# Mutating a nanobody against a 4Fe-4S ferredoxin-type protein

The binder covers a mostly helical surface, with adjoining loops, on a 4Fe-4S ferredoxin-type domain-containing protein from Eubacteriales. Charged side chains lie beside nonpolar ones across this site. All structures and outcomes here come from prediction, with no affinity measured.

Target: MKNDFRGNCVYCGHCQPCPSEIDIATVNKYMDIARLTPEHVPPSIKSHYQNLLHRGDECIGCRSCEKRCPFGVPVIENMAEASRVFGMGGNKASAE

Starting nanobody: DVQLVESGGGLVQPGGSLRLSCAYSGSIYDFFFMDWYRQAPGKERELVAGILINSRRYADSTNYADSVKGRFTISRDSAKNTVYLQMNSLKPEDTAVYYCNARLVDYGRSDNYWGQGTQVTVSS

Computed backbone of the complex, before any changes:
Amino acid sequence: MKNDFRGNCVYCGHCQPCPSEIDIATVNKYMDIARLTPEHVPPSIKSHYQNLLHRGDECIGCRSCEKRCPFGVPVIENMAEASRVFGMGGNKASAE
Amino acid sequence: DVQLVESGGGLVQPGGSLRLSCAYSGSIYDFFFMDWYRQAPGKERELVAGILINSRRYADSTNYADSVKGRFTISRDSAKNTVYLQMNSLKPEDTAVYYCNARLVDYGRSDNYWGQGTQVTVSS
């Protein structure tokens, strides 16, 4: 019998290993929290994301995680989304 | 706001080749999806090929509809903000208007931007 969860991460870790060593479950968890209040993402969640050893923008799009996931989680989309929300703005190192 | 401009369509004989281009500009994310779709007369728009754009990586993550695997190749030139669809071994069934799509994901939403389309006609 298949699990009935489709598209929703349950943080089980079966997606590992990731070639970029991204903690996919944790990134997915922070994105789930951010989606609850998109106009005001808690600063603590942004800080926790930035402290991750490897973040969503390190995704190379290999799809290994999605092949392993029994729930059909769109992991690569989640990594792109997290990079947009938490750590990807234009040139962040720029003093512009 | 994202702007997409397709080019490269035309008339070609069966077995021929064409290369479509999609130039993108505007408020582009560093990590997003670019896809080619096509719509034949009387049919629904269908996905042809997709590519993941990550400005920090060289690796291409691509996917293809079964009907075009081995014949079409999606690629990109990030220096030119352009995605390509190389179409080889063209068949009359490939005749359609081809559309470029950018899909940006933000807070559980997908924002989709479309080009005007470019006609590909494979005469038999």

Numbering runs sequentially along each chain, without an antibody scheme. Initially, CDR1 lies against target residues including Ala80 and Arg84, CDR2 follows the target's Asp57 to Cys59, and CDR3 reaches from target Glu77 and Glu81 to a patch around Pro38. Each trial mutates the working design, the best nanobody so far, and is compared with it.

## Trial 1: Leu52 to Phe, Asp106 to Tyr

This pair is predicted to be deleterious. In the starting design, Leu52 in CDR2 rests against target Ile76, while Asp106 in CDR3 only grazes the target. The variant cannot be placed reliably, so the effect of either larger side chain is unclear. The starting sequence stays.

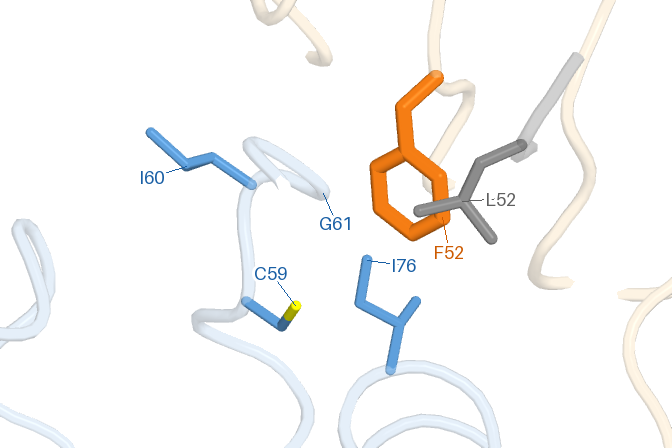
Leu52 to Phe near target Cys59, Ile60, Gly61 and Ile76, with the old side chain gray, the new one orange and target residues blue. Each close-up shows one of several predicted models, with close polar atoms joined by dashes; some don't hold up in repeat predictions, and the text doesn't count them.

## Trial 2: Arg57 to Lys, Asp106 to Tyr, Tyr107 to Leu

The variant is predicted to bind better and becomes the working design. Lys57 in CDR2 keeps arginine's contact with target Glu58, hydrogen-bonds to its backbone and reaches Ile60. Tyr106 lies against target Arg84 and Val85, which aspartate hardly reached. Leu107 preserves tyrosine's contacts with target Ala34, Pro38, Val41 and Val85, suggesting that this nonpolar patch needs no aromatic ring.

Binder Phe31 and Val105 also gain backbone hydrogen bonds to target Arg84, and binder Arg56 no longer sits near the like charge of target Lys92. No single mutation can be credited.

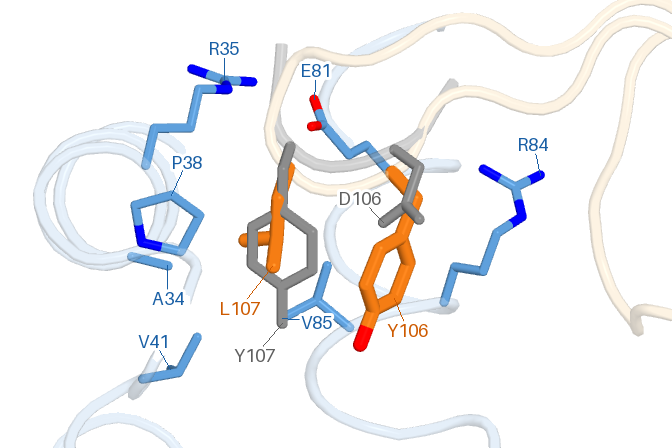
Tyr107 to Leu and Asp106 to Tyr, with target Ala34, Pro38, Val41, Arg84 and Val85.

## Trial 3: Asp30 to Arg, Phe32 to Tyr, Ser55 to Glu, Lys57 to Glu

These mutations are predicted to destabilize the complex severely, leaving no dependable pose. In CDR1, Asp30 had touched target Met88 and Phe32 had brushed Arg84; Ser55 in CDR2 had no lasting partner. Glu57 would put a negative charge beside target Glu58, a plausible source of repulsion.

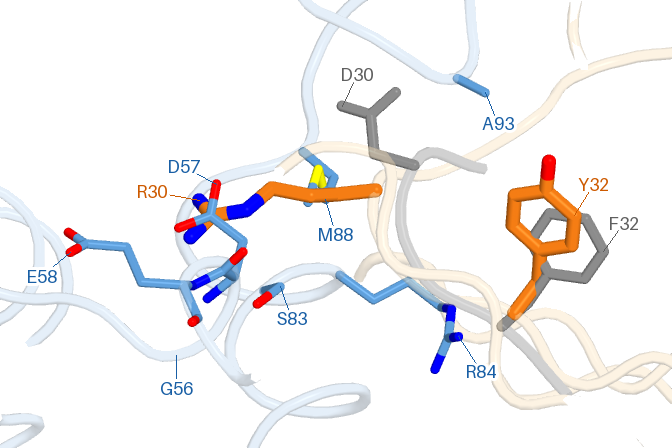
Asp30 to Arg and Phe32 to Tyr, laid onto the earlier pose near target Asp57, Arg84 and Met88.

## Trial 4: Asp30 to Thr, Lys57 to Tyr, Arg103 to His, Leu107 to Val

The set is predicted to be highly damaging, and the binding position becomes uncertain. Histidine, shorter and mostly uncharged, is unlikely to preserve the salt bridge from CDR3's Arg103 to target Glu77. Tyr57 gives up the positive charge beside target Glu58, and Val107 may fall short of the nonpolar patch.

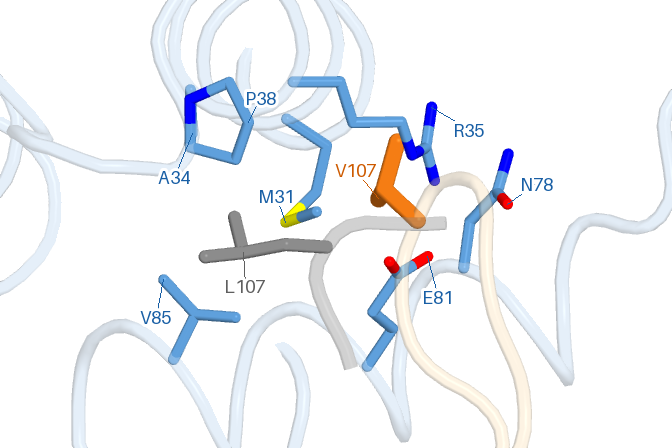
Leu107 to Val, laid onto the earlier pose near target Ala34, Pro38, Glu81 and Val85.

## Trial 5: Ser55 to Thr, Val105 to Tyr, Tyr106 to Asp

Much worse binding is predicted, with no trustworthy model of the complex. Val105 in CDR3 sits against target Glu77 and Glu81, where tyrosine may be too bulky. Asp106 removes the ring that covered target Arg84 and Val85, although the starting design does dock with that aspartate.

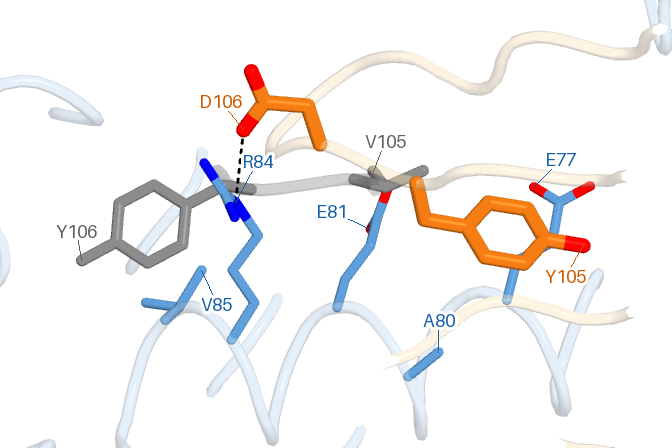
Val105 to Tyr and Tyr106 to Asp, with target Glu77, Glu81, Arg84 and Val85.

## Trial 6: Phe33 to Gly, Arg103 to Lys, Tyr106 to Lys, Gly108 to Asp

This combination is predicted to be strongly deleterious, and no clear docking emerges. Gly33 strips away the CDR1 ring that met target Ile76 and Glu77. Lys103 keeps its charge, but Lys106 would face the positive target Arg84. Asp108 adds an acid where glycine's backbone bonded to target Glu81, so repulsion may contribute at both places.

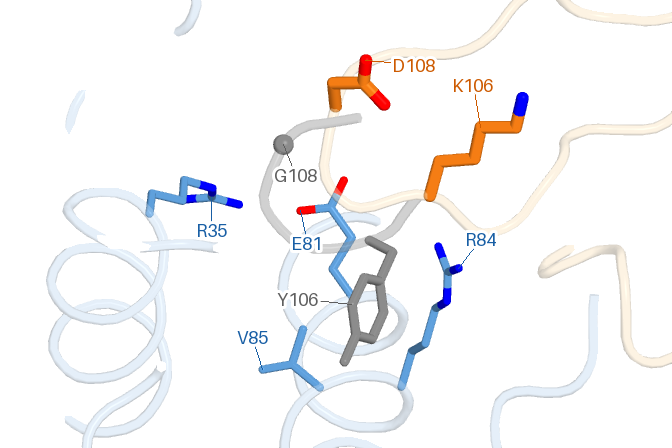
Tyr106 to Lys and Gly108 to Asp, with target Arg35, Glu81, Arg84 and Val85.

## Trial 7: Tyr29 to Lys, Phe31 to Arg, Lys57 to Glu

The nanobody is predicted to bind far worse, without a settled pose. Tyr29 in CDR1 had leaned on target Arg84, and Phe31 had nestled among target Asp57, Cys59, Met79, Ala80 and Met88. Positive charges probably suit neither the arginine neighbor nor this largely nonpolar site, and Glu57 again brings an acid toward target Glu58.

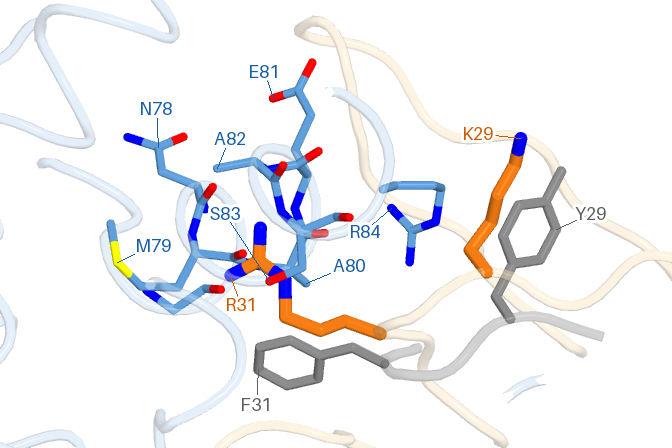
Phe31 to Arg and Tyr29 to Lys, laid onto the earlier pose near target Met79, Ala80 and Arg84.

## Trial 8: Phe31 to Met, Leu52 to Phe, Ser55 to Tyr, Asp111 to Tyr

Together these are predicted to be beneficial, and all enter the working design. Phe52 keeps leucine's contact with target Ile76 and extends to Cys59, Ile60 and Gly61. The flexible Met31 trades target Cys59 and Met79 for Gly56, retaining its other contacts and the backbone bond to Arg84. Tyr55 only skims target Lys92, and CDR3 position 111 has no steady partner before or after.

Broader coverage by Phe52 may explain the gain. However, both Phe52 and Tyr106 appear in the deleterious trial 1, so their value seems to depend on the surrounding sequence.

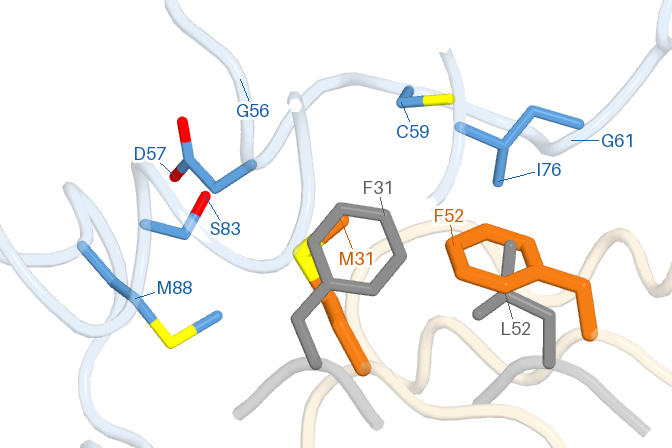
Phe31 to Met and Leu52 to Phe, with target Gly56, Asp57, Cys59, Gly61 and Ile76.

## Trial 9: Asp30 to Leu, Leu107 to Ile

The two changes are predicted to destabilize the complex. Leu30 still meets target Met88 but loses aspartate's contact with Ala93. Ile107 keeps target Pro38 and Val85 and picks up Arg35, while letting go of Ala34 and Val41. Branching nearer the backbone may make isoleucine a poorer fit for this patch.

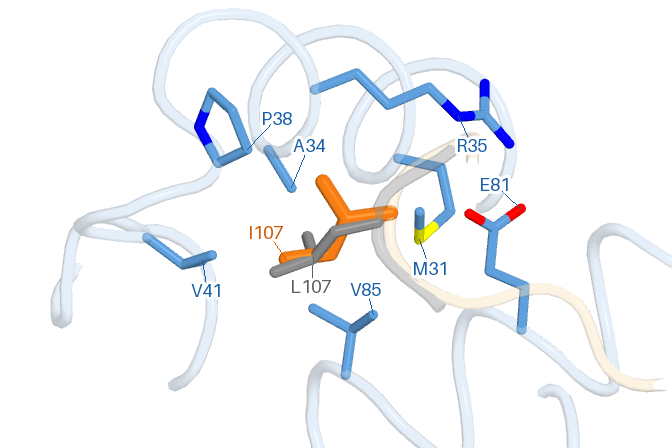
Leu107 to Ile, with target Ala34, Arg35, Pro38, Val41 and Val85.

## Trial 10: Met31 to Phe, Tyr55 to Ile, Lys57 to Arg, Leu107 to Tyr

A large destabilization is predicted, and the variant has no reliable placement. Positions 31, 57 and 107 all regain residues that contact the target in the starting design, and Tyr55 had little contact to lose. The contacts therefore do not explain the result.

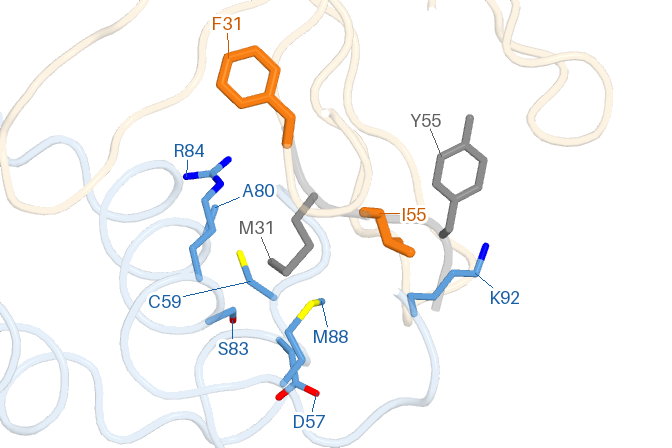
Met31 to Phe and Tyr55 to Ile, laid onto the earlier pose near target Asp57, Ala80, Met88 and Lys92.

## Trial 11: Asp30 to Ser, Phe52 to Tyr, Tyr55 to Glu, Leu107 to Tyr

This variant is predicted to bind worse. Tyr52 turns phenylalanine's contact with target Cys59 into a hydrogen bond to its backbone, and Tyr107 matches leucine's contacts. Ser30 loses target Ala93 and scarcely reaches Met88, while Glu55 loses the faint contact with target Lys92. Those losses may matter; the new hydrogen bond does not rescue the set.

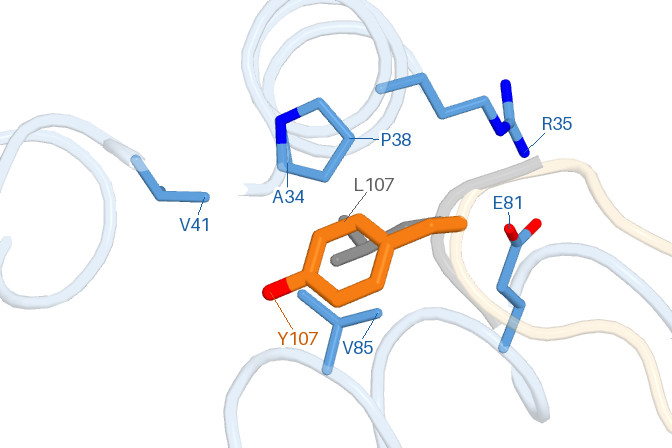
Leu107 to Tyr, with target Ala34, Pro38, Val41, Glu81 and Val85.

## Trial 12: Phe32 to Gln, Ser110 to Pro

The pair is predicted to be advantageous and is carried into the working design. Gln32 gives up phenylalanine's glancing contact with target Arg84, and CDR3 position 110 makes no consistent contact as either residue. Direct contacts offer no explanation. Proline might stiffen the loop, and glutamine might suit an exposed position.

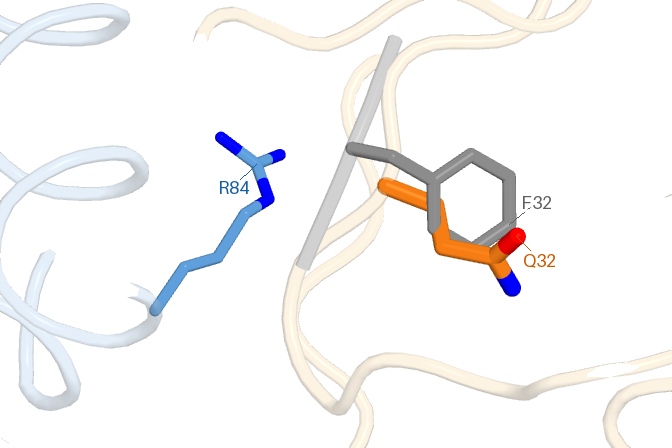
Phe32 to Gln beside target Arg84.

## Trial 13: Ala59 to Thr, Leu104 to Pro, Tyr106 to Phe

These substitutions are predicted to be very damaging, with the pose left unresolved. Ala59 in CDR2 had touched target Ile60, and Leu104 in CDR3 had rested on target Arg84. Phe106 loses only a hydroxyl, whereas Pro104 constrains the backbone and could distort the stretch that bonds to target Arg84 and Glu81.

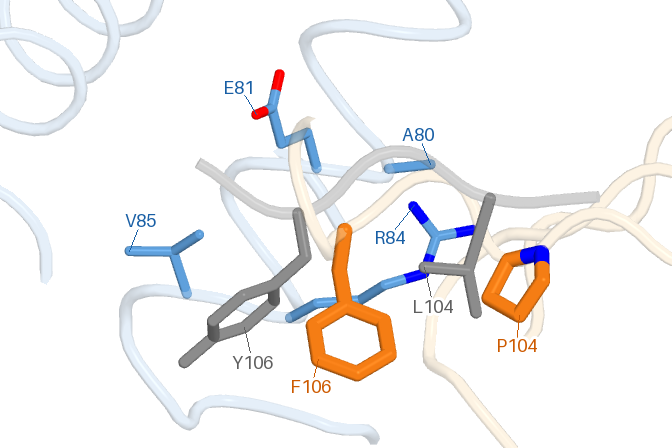
Tyr106 to Phe and Leu104 to Pro, laid onto the earlier pose near target Ala80, Glu81, Arg84 and Val85.

## Trial 14: Met31 to Asp, Phe33 to Asn, Arg56 to Tyr, Arg103 to Glu

The prediction is for far worse binding, in a different pose. Met31 and Phe33 lose their nonpolar side chains, and the salt bridges from Arg56 to target Asp57 and from Arg103 to target Glu77 disappear. Asp31 instead pairs with target Lys29, and Asn33 hydrogen-bonds to target Ser44 and His48. These new bonds apparently cannot replace the original interface.

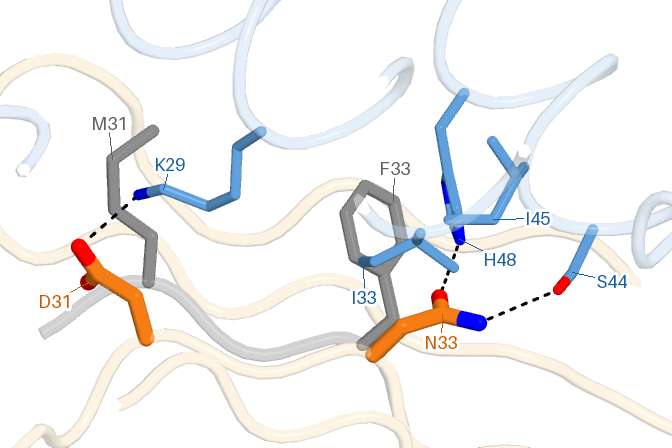
Met31 to Asp and Phe33 to Asn, with the old binder laid onto the new pose near target Lys29, Ser44, Ile45 and His48.

## Trial 15: Met31 to Phe, Gln32 to Phe, Lys57 to Arg, Tyr106 to Gly

This set is predicted to destabilize the complex greatly, and the pose shifts. Gly106 makes backbone hydrogen bonds to target Glu77 and Arg84 but has no ring to cover Arg84 and Val85. Phe31 lacks methionine's backbone bond to target Arg84, and Arg57 leaves target Ile60 for Asp57. Binder Asp35 gains a salt bridge to target Arg63, while binder Arg56 loses its bridge to target Asp57. The rearrangement seems to cost more than it recovers.

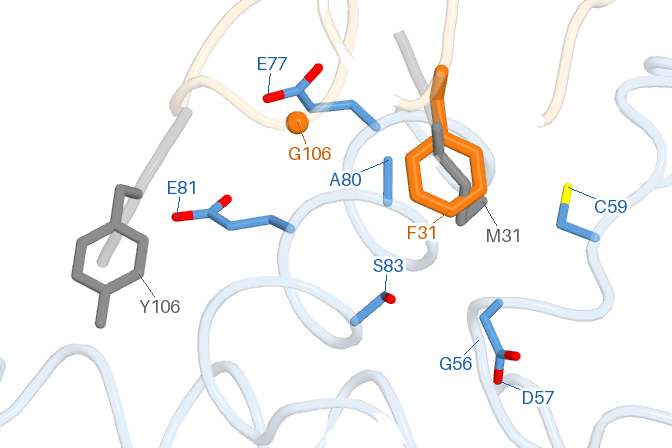
Met31 to Phe and Tyr106 to Gly, with target Asp57, Glu77, Ala80 and Ser83.

## Trial 16: Asp30 to Gly, Lys57 to Tyr, Leu104 to Asp, Leu107 to Asn

The mutations are predicted to be severely deleterious, yielding no credible pose. Asp30 no longer has a steady contact to lose, but Lys57 had met target Glu58 and Ile60. Asp104 and Asn107 replace leucines that lay against target Arg84 and the Pro38 patch, and losing that nonpolar surface is a plausible cause.

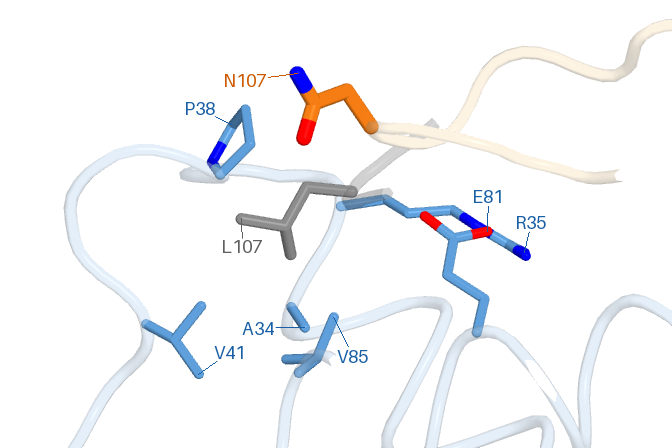
Leu107 to Asn, with target Ala34, Pro38, Val41 and Val85.

## Trial 17: Phe33 to Leu, Leu104 to Phe, Gly108 to Leu

Binding is predicted to be much worse, and the complex cannot be modelled with confidence. Leu33 offers target Ile76 and Glu77 less surface, while Phe104 adds bulk beside target Arg84. Leu108 may crowd or reshape the loop where glycine's backbone bonded to target Glu81.

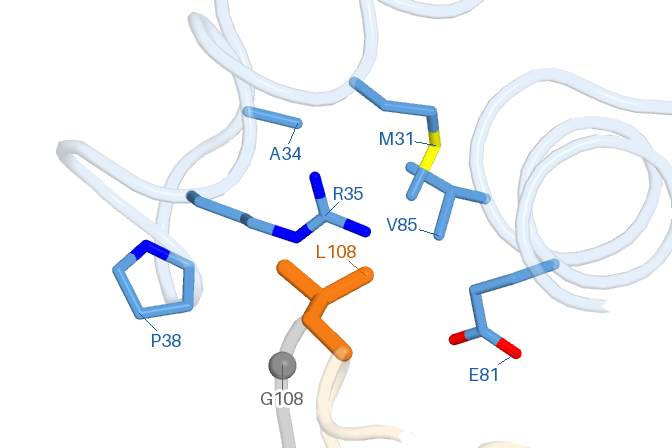
Gly108 to Leu, with target Arg35, Pro38, Glu81 and Val85.

## The resulting design

The best design comes from trial 12 and also carries the mutations of trials 2 and 8. It is predicted to bind far better than the starting nanobody, with moderate confidence in the modelled interface.

Final nanobody: DVQLVESGGGLVQPGGSLRLSCAYSGSIYDMQFMDWYRQAPGKERELVAGIFINYRKYADSTNYADSVKGRFTISRDSAKNTVYLQMNSLKPEDTAVYYCNARLVYLGRPYNYWGQGTQVTVSS

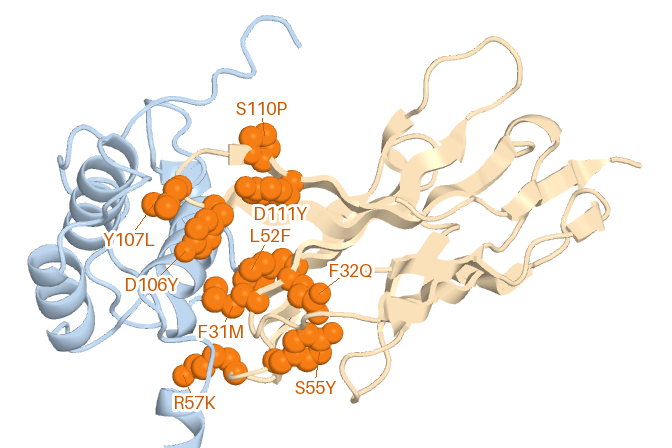
The whole final complex, with the target pale blue, the binder pale orange and side chains that differ from the start as orange spheres.

## What the predictions favor on this target

Every trial combines mutations, so individual preferences are inferences. The predictions favor nonpolar or aromatic side chains at the main contacts: binder Met31 by target Ala80, Phe33 and Phe52 around target Ile76, and Leu107 on target Ala34, Pro38, Val41 and Val85. Binder Tyr29, Leu104 and Tyr106 all lie against target Arg84.

The target's acids favor positive partners, with binder Arg56 at Asp57, Lys57 at Glu58 and Arg103 at Glu77. Binder Asn54 and framework Ser61 hydrogen-bond to the target backbone at Asp57, Cys59 and Gly61. The backbone of binder residues 31 and 105 bonds to target Arg84, and that of 107 and 108 to target Glu81, with a compact valine favored at 105 and glycine at 108.

The predictions argue against an acid at binder position 57 or 103, charge at 31, a positive charge at 29 or 106, proline at 104, and shrinking Phe33 or Tyr106. Shorter or beta-branched replacements for Leu107 are also disfavored, and an added hydrogen bond or salt bridge does not by itself signal better predicted binding.